# Shaping an antibody Fv against a DUF2508 protein

Our target is a DUF2508 domain-containing protein from Peptostreptococcaceae, or possibly one domain of it. The site we are looking at combines a helical surface, where leucines and tyrosines lie among charged residues, with a loop near the C-terminus.

Here is the target: MTYINFFKKEIDEEDQLINELRNAYSDLKSAESFFQSVKDPDLVDYAVFRLEAAKSRYSYFLKKAKESGVKSKSVYSL

And here is our starting antibody Fv: VH: QVQLQQSGAELMKPGASVKISCKSTGYTFTDYYMEWIKQRPGHGLEWIGEIDPENGKTNYNEKFKGKATFTADTSSNTAYMQLSSLTFEDSAVYYCARLDGLFSLEIIDYWGQGTSVTVSS VL: DIVMTQSPSSLSASLGGRVTITCKASQDIDNDVGWYQHRPGKGPRLLIHYTFVLDPGIPSRFSGGGSGRDYSFNISNLEPEDIATYYCLQSYSLYTFGGGTKLEIK

Binder residues are marked VH or VL, and numbering runs sequentially along each chain rather than following an antibody scheme. Every structure and outcome here is a computed prediction, untested by experiment. Each candidate is made from the running best and compared with it.

## VH D31L

We begin in CDR-H1, replacing the aspartate at VH 31 with leucine. The starting design has no reliable placement on the target, so we cannot say what the aspartate touches.

Predicted affinity is lower. The candidate's placement is also uncertain, leaving no contacts to explain the loss, and we keep the starting design.

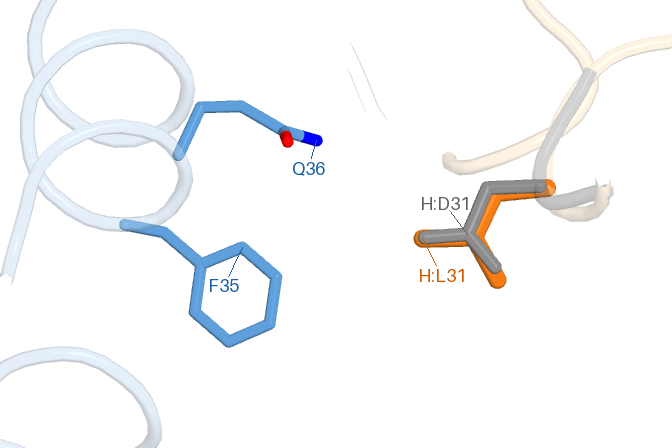
VH D31L near target F35 and Q36, with the old binder overlaid on the new pose, the old side chain gray, the new one orange and target residues blue. The close-ups each come from a single predicted structure, whose polar contacts are dashed; only those that persist from model to model count as bonds in the text.

## VL N31I, H49R and V53A

Next, VL N31I makes CDR-L1 more hydrophobic, VL H49R adds a framework charge, and VL V53A shortens a CDR-L2 side chain. None of the original residues has known partners.

This candidate comes out behind in the prediction. With no dependable complex, we cannot tell which substitution is responsible, and none is kept.

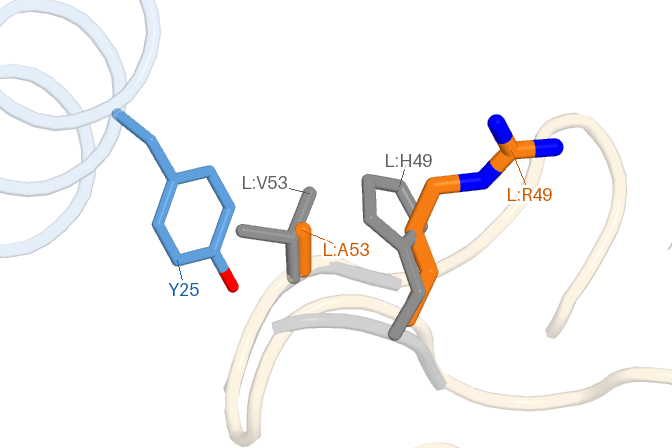
VL V53A and H49R near target Y25, with the old binder overlaid on the new pose.

## VH Y33L

Back in CDR-H1, VH Y33L exchanges a tyrosine, its contacts unknown, for a smaller aliphatic side chain.

Predicted affinity is essentially unchanged. The Fv still finds no settled position, and the starting design remains the running best.

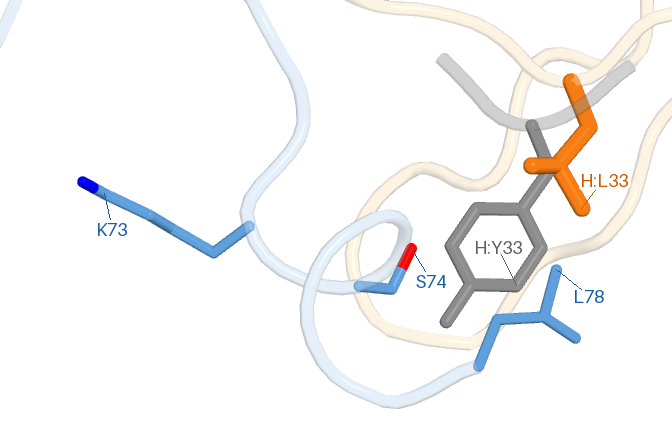
VH Y33L with target K73, S74 and L78.

## VH E106M and VL V53Y

VH E106M removes a charge from CDR-H3, while VL V53Y puts a large ring in CDR-L2. Again, we have no trustworthy contacts for the old residues.

The pair decreases predicted affinity and is dropped. The modelled arrangement is too uncertain to tell us why.

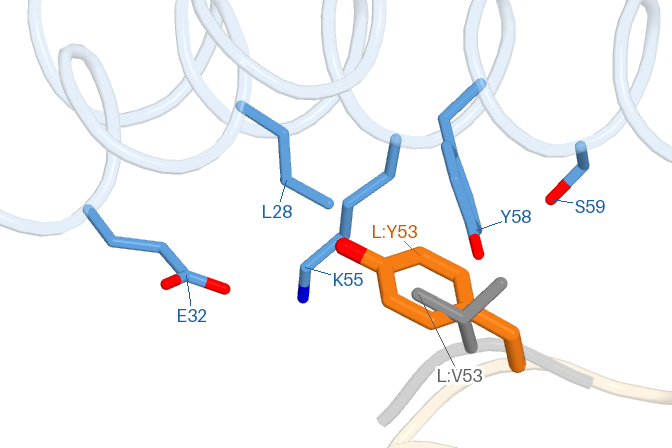
VL V53Y with target L28, E32, K55, Y58 and S59.

## VH D31R, Y32R and Y33L

Now three consecutive CDR-H1 residues change, all without established partners. VH D31R and Y32R bring in arginines, and VH Y33L returns.

Predicted affinity is higher, and this becomes the running best, with a well-defined complex. VH R31 forms a salt bridge with target E14, hydrogen bonds to the backbone of target G69, rests against target K71 and pairs backbone to backbone with target S72. VH R32 hydrogen bonds to the backbone of target V70, and VH L33 lies against target V75.

Since the leucine alone made little difference, the arginines probably matter, perhaps with its help. Their long side chains are well suited to reaching a loop's exposed carbonyls.

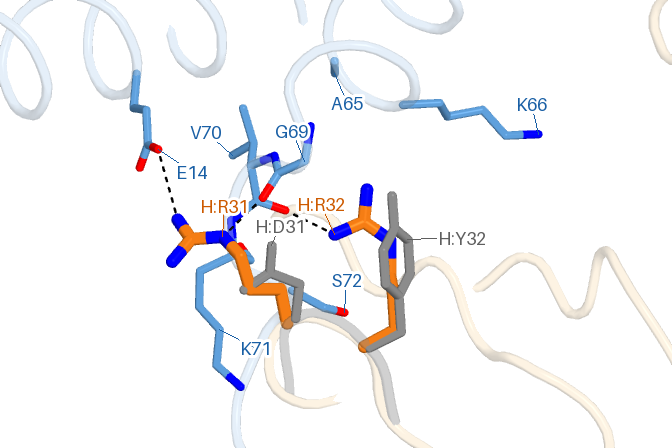
VH Y32R and D31R with target E14, G69, V70, K71 and S72, the old binder overlaid on the new pose.

## VH R32D and N59Q

VH R32D reverses the charge of the residue bonded to the target V70 backbone. In CDR-H2, VH N59Q lengthens an amide that touches target L78.

Predicted affinity decreases sharply, so both are discarded. The complex is no longer well defined. Aspartate cannot donate arginine's hydrogen bond, a plausible cause, though the glutamine may contribute.

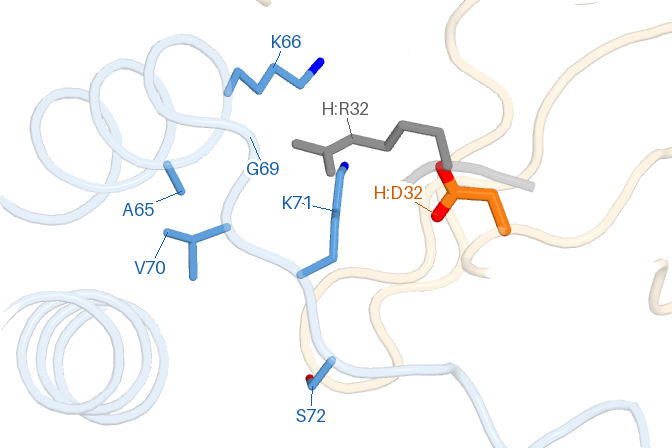
VH R32D with target K66, G69, V70 and K71.

## VH G101F, VL F52Y and VL V53L

VH G101F adds a ring where the CDR-H3 backbone hydrogen bonds to target S72 and K73. In CDR-L2, VL F52Y alters a residue lying against target L28, E32, L51 and K55, and VL V53L enlarges one touching target Y58.

The running best stays, because this candidate's predicted affinity is lower. VL Y52 and Y50 gain hydrogen bonds to target E32, and VL L53 meets target K55 and Y58. But VH F101 only grazes the loop, its backbone bonds gone, and VH E106 loses a salt bridge with target K73. Losses at the loop seem to outweigh gains on the helices.

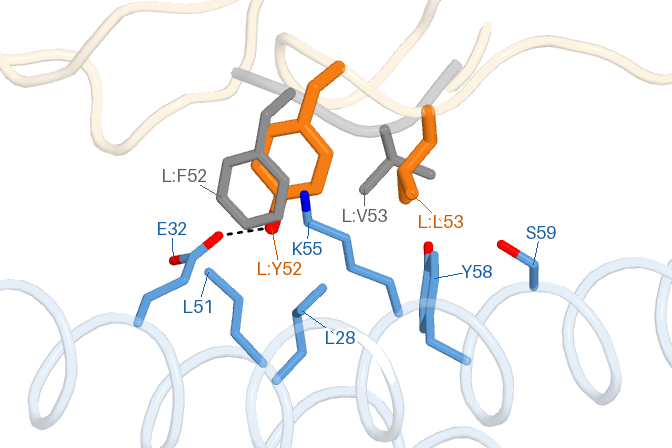
VL F52Y and V53L with target L28, E32, L51, K55 and Y58.

## VH D100T

In CDR-H3, VH D100 sits against target K66 and forms a salt bridge with it. VH D100T puts a small, neutral, branched side chain there.

This candidate comes out far ahead in the prediction, and we carry it forward. Threonine keeps the contact with target K66, without the salt bridge. Elsewhere, VH E54 settles against target K71, and VH L102 leaves target L21.

Why might giving up a salt bridge help? Partly burying a carboxylate strips away its water, and pairing may not repay that cost, especially with VH D109 available to the same lysine.

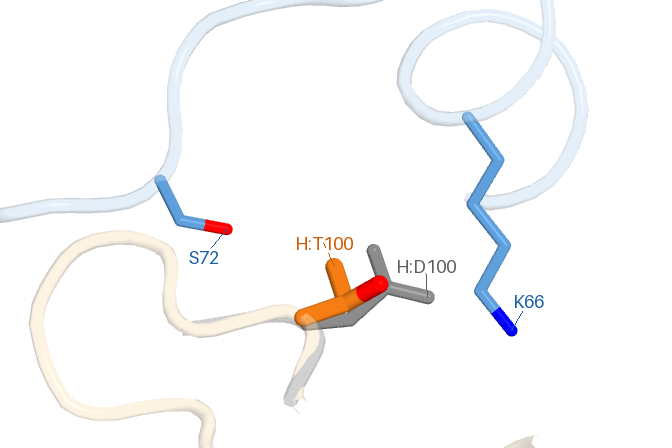
VH D100T with target K66 and S72.

## VH L105F and VL H49Y

VH L105F enlarges a CDR-H3 leucine nestled against target Y25 and Y58. VL H49Y replaces a framework histidine that both touches target Y58 and hydrogen bonds to it.

Predicted affinity decreases, and we keep neither. VH F105 only brushes target Y58 and L62, while VL Y49 shifts to target L62 and K66. Contacts appear around target A65 and K66, but VH R31 loses its backbone bond to target S72. The larger rings may fit poorly around target Y58.

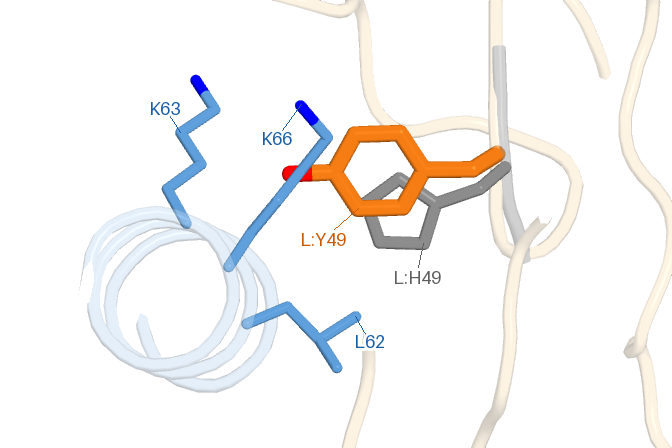
VL H49Y with target L62, K63 and K66, the old binder overlaid on the new pose.

## VH G101D

Here VH G101D is the only substitution, at the glycine whose backbone bonds to target S72 and K73.

It falls behind in the prediction, so glycine stays. Both bonds survive, and VH L102 gains contact with target V70, although VH T30 loses its backbone bond to target K71. The local contacts do not explain the result; perhaps any side chain is awkward so close to the loop.

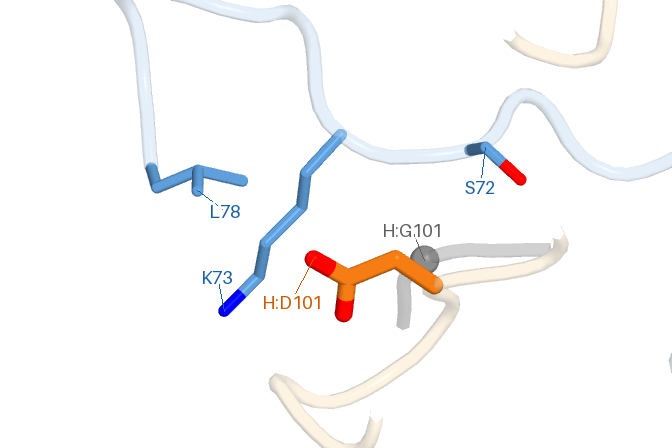
VH G101D with target S72, K73 and L78.

## VH N55D, I107Q and D109Y

VH N55D puts a charge on a CDR-H2 residue that hydrogen bonds to target S74. In CDR-H3, VH I107Q changes a contact with target L62, and VH D109Y replaces the acid paired with target K66.

Predicted affinity is much lower, and the candidate, which has no reliable placement, is set aside. Losing a hydrophobic contact and a salt bridge together could explain this, but we cannot separate the three effects.

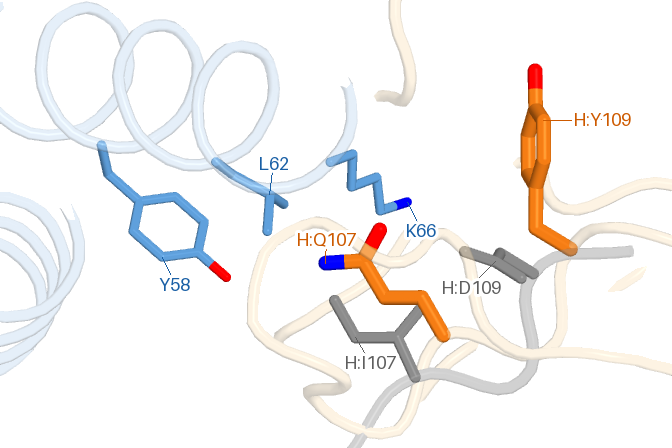
VH D109Y and I107Q with target Y58, L62 and K66, the candidate overlaid on the earlier pose.

## VH T58E and T100H

VH T58E adds an acid in CDR-H2, where threonine just grazes target V75. VH T100H swaps the threonine against target K66 for a ring.

Together they come out far behind in the prediction, and both threonines stay. VH E58 finds no consistent partner, while VH H100 contacts target A65 and K66. VH D52 and N55 lose hydrogen bonds to target S74, and VH E50 leaves target V75. Either the extra bulk or the extra charge may displace CDR-H2.

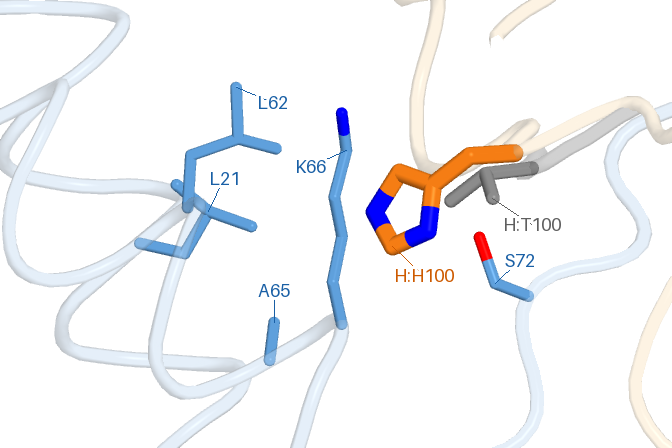
VH T100H with target L21, L62, A65, K66 and S72.

## VH E106F and VL V53I

VH E106F replaces the glutamate paired with target K73 by an aromatic ring. VL V53I adds one carbon to the valine on target Y58.

Predicted affinity increases, giving us a new running best. VH F106 lies against target S74, V75 and L78, and VL I53 reaches target L28 and K55 as well as Y58. VH R32 gains a bond to the target K66 backbone, and VH L33 moves from target V75 to S72 and K73, while CDR-H2 gives up some loop contacts. Broader packing is the likely benefit, though neither substitution can take the credit alone.

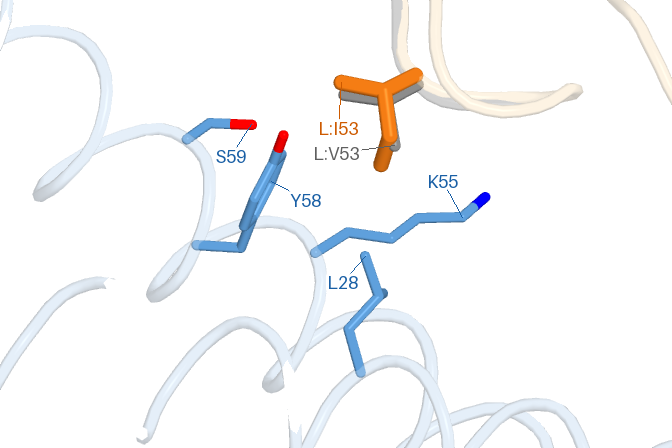
VL V53I with target L28, K55, Y58 and S59.

## VH F103L and VL Y95R

VH F103L removes a CDR-H3 ring resting on target L21, R22 and Y25. VL Y95R introduces a charge in CDR-L3, where tyrosine lightly touches target V75.

We see a large decrease in predicted affinity and retain neither. The placement becomes uncertain. Leucine may cover the helix less well, or arginine may be poorly accommodated near the hydrophobic end of the loop.

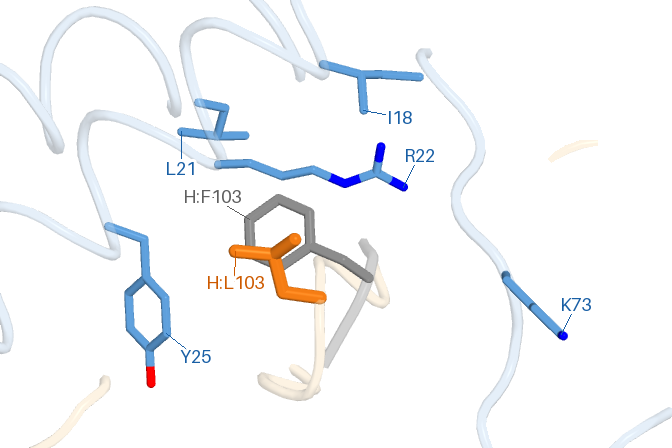
VH F103L with target I18, L21, R22, Y25 and K73.

## VH T30A, VH D109E and VL I53S

VH T30A changes a CDR-H1 residue whose backbone bonds to target K71, and VH D109E lengthens the acid paired with target K66. VL I53S puts a small polar residue where isoleucine meets target L28, K55 and Y58.

This candidate lands far behind in the prediction, so the running best holds. No dependable complex emerges. Lost packing at VL 53 is one suspect, and altered salt-bridge geometry at VH 109 is another.

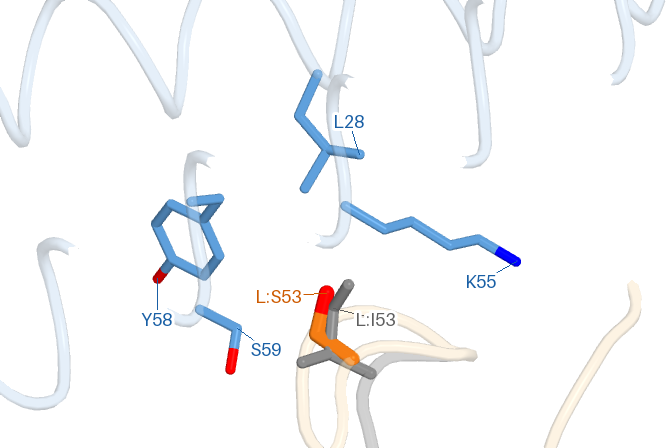
VL I53S with target L28, K55, Y58 and S59.

## VH T100S, G101F and F106D

Within CDR-H3, VH T100S trims the residue on target K66, and VH G101F replaces the glycine bonded to target S72 and K73. VH F106D exchanges the ring on target S74, V75 and L78 for an acid.

Predicted affinity is far lower, and all three are dropped. VH S100 makes only glancing contact. VH F101 touches target S72 and K73 without the backbone bonds, and VH E50 and N59 lose their bonds to target S74. VH D106 restores a salt bridge with target K73, apparently too little compensation.

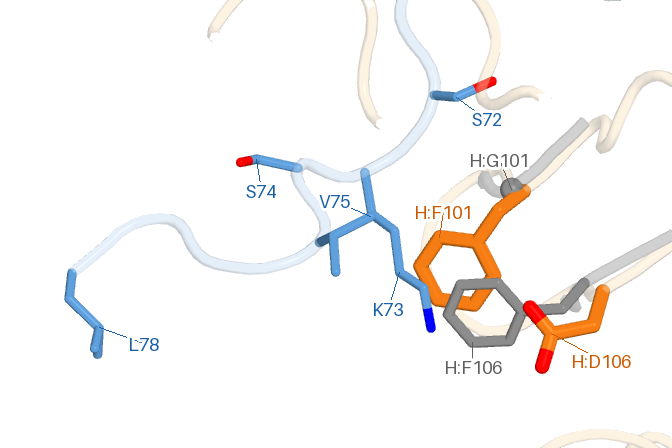
VH G101F and F106D with target S72, K73, S74, V75 and L78.

## VH R32E and VL L94F

VH R32E replaces the arginine bonded to the backbone of target K66 and V70. VL L94F enlarges a CDR-L3 leucine touching target Y76.

Predicted affinity decreases steeply, and the candidate is rejected. Its position on the target is unresolved. As with aspartate at VH 32, an acid facing backbone carbonyls is a likely problem, though neither acid is tested alone.

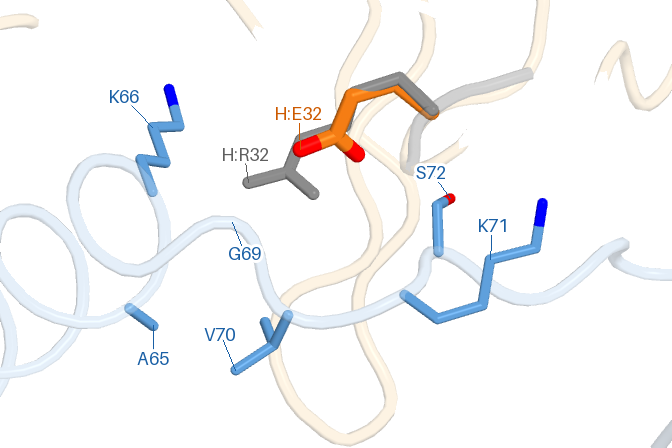
VH R32E with target K66, G69, V70 and K71, the candidate overlaid on the earlier pose.

## The resulting design

The best design overall carries VH D31R, Y32R, Y33L, D100T and E106F, together with VL V53I. Its predicted affinity is far higher than the starting design's, and its interface is modelled with confidence.

Here is its sequence: VH: QVQLQQSGAELMKPGASVKISCKSTGYTFTRRLMEWIKQRPGHGLEWIGEIDPENGKTNYNEKFKGKATFTADTSSNTAYMQLSSLTFEDSAVYYCARLTGLFSLFIIDYWGQGTSVTVSS VL: DIVMTQSPSSLSASLGGRVTITCKASQDIDNDVGWYQHRPGKGPRLLIHYTFILDPGIPSRFSGGGSGRDYSFNISNLEPEDIATYYCLQSYSLYTFGGGTKLEIK

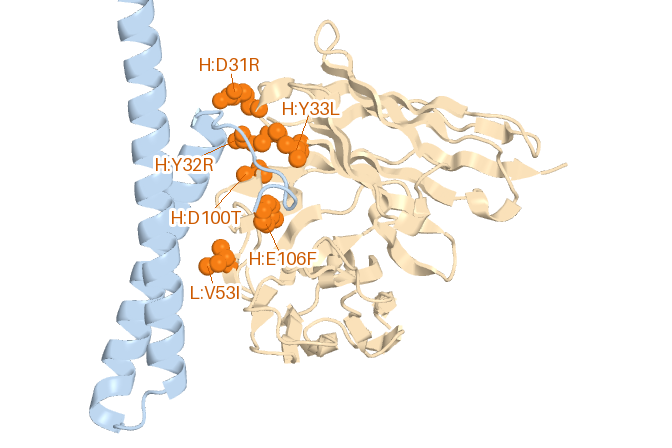
The whole final complex, with the target pale blue, the binder pale orange and side chains that differ from the start as orange spheres.

## What this target wants from a binder

Along the target's loop, the predictions favor hydrogen bonds to the backbone. Arginines at VH 31 and 32 supply them, with VH R31 also pairing with target E14, and glycine at VH 101 lets the two backbones meet. VH L33, VH F106 and VL L94 add nonpolar packing, while VH D52 and E54 pair with target K71.

On the helices, they favor closely fitted hydrophobic side chains: rings at VH 103, VL 50 and VL 52, leucine at VH 105, and isoleucines at VH 107 and VL 53, with VL H49 bonding to target Y58. At target K66, they prefer a compact, neutral threonine at VH 100 alongside the aspartate at VH 109.

The predictions argue against acids at VH 32 or 100, side chains at VH 101, larger rings at VH 100, VH 105 or VL 49, and polar replacements for the hydrophobic contacts. Most of these warnings come from combined substitutions, so they remain inferences. The most direct evidence favors threonine over aspartate at VH 100, even at the price of a salt bridge, and glycine over aspartate at VH 101.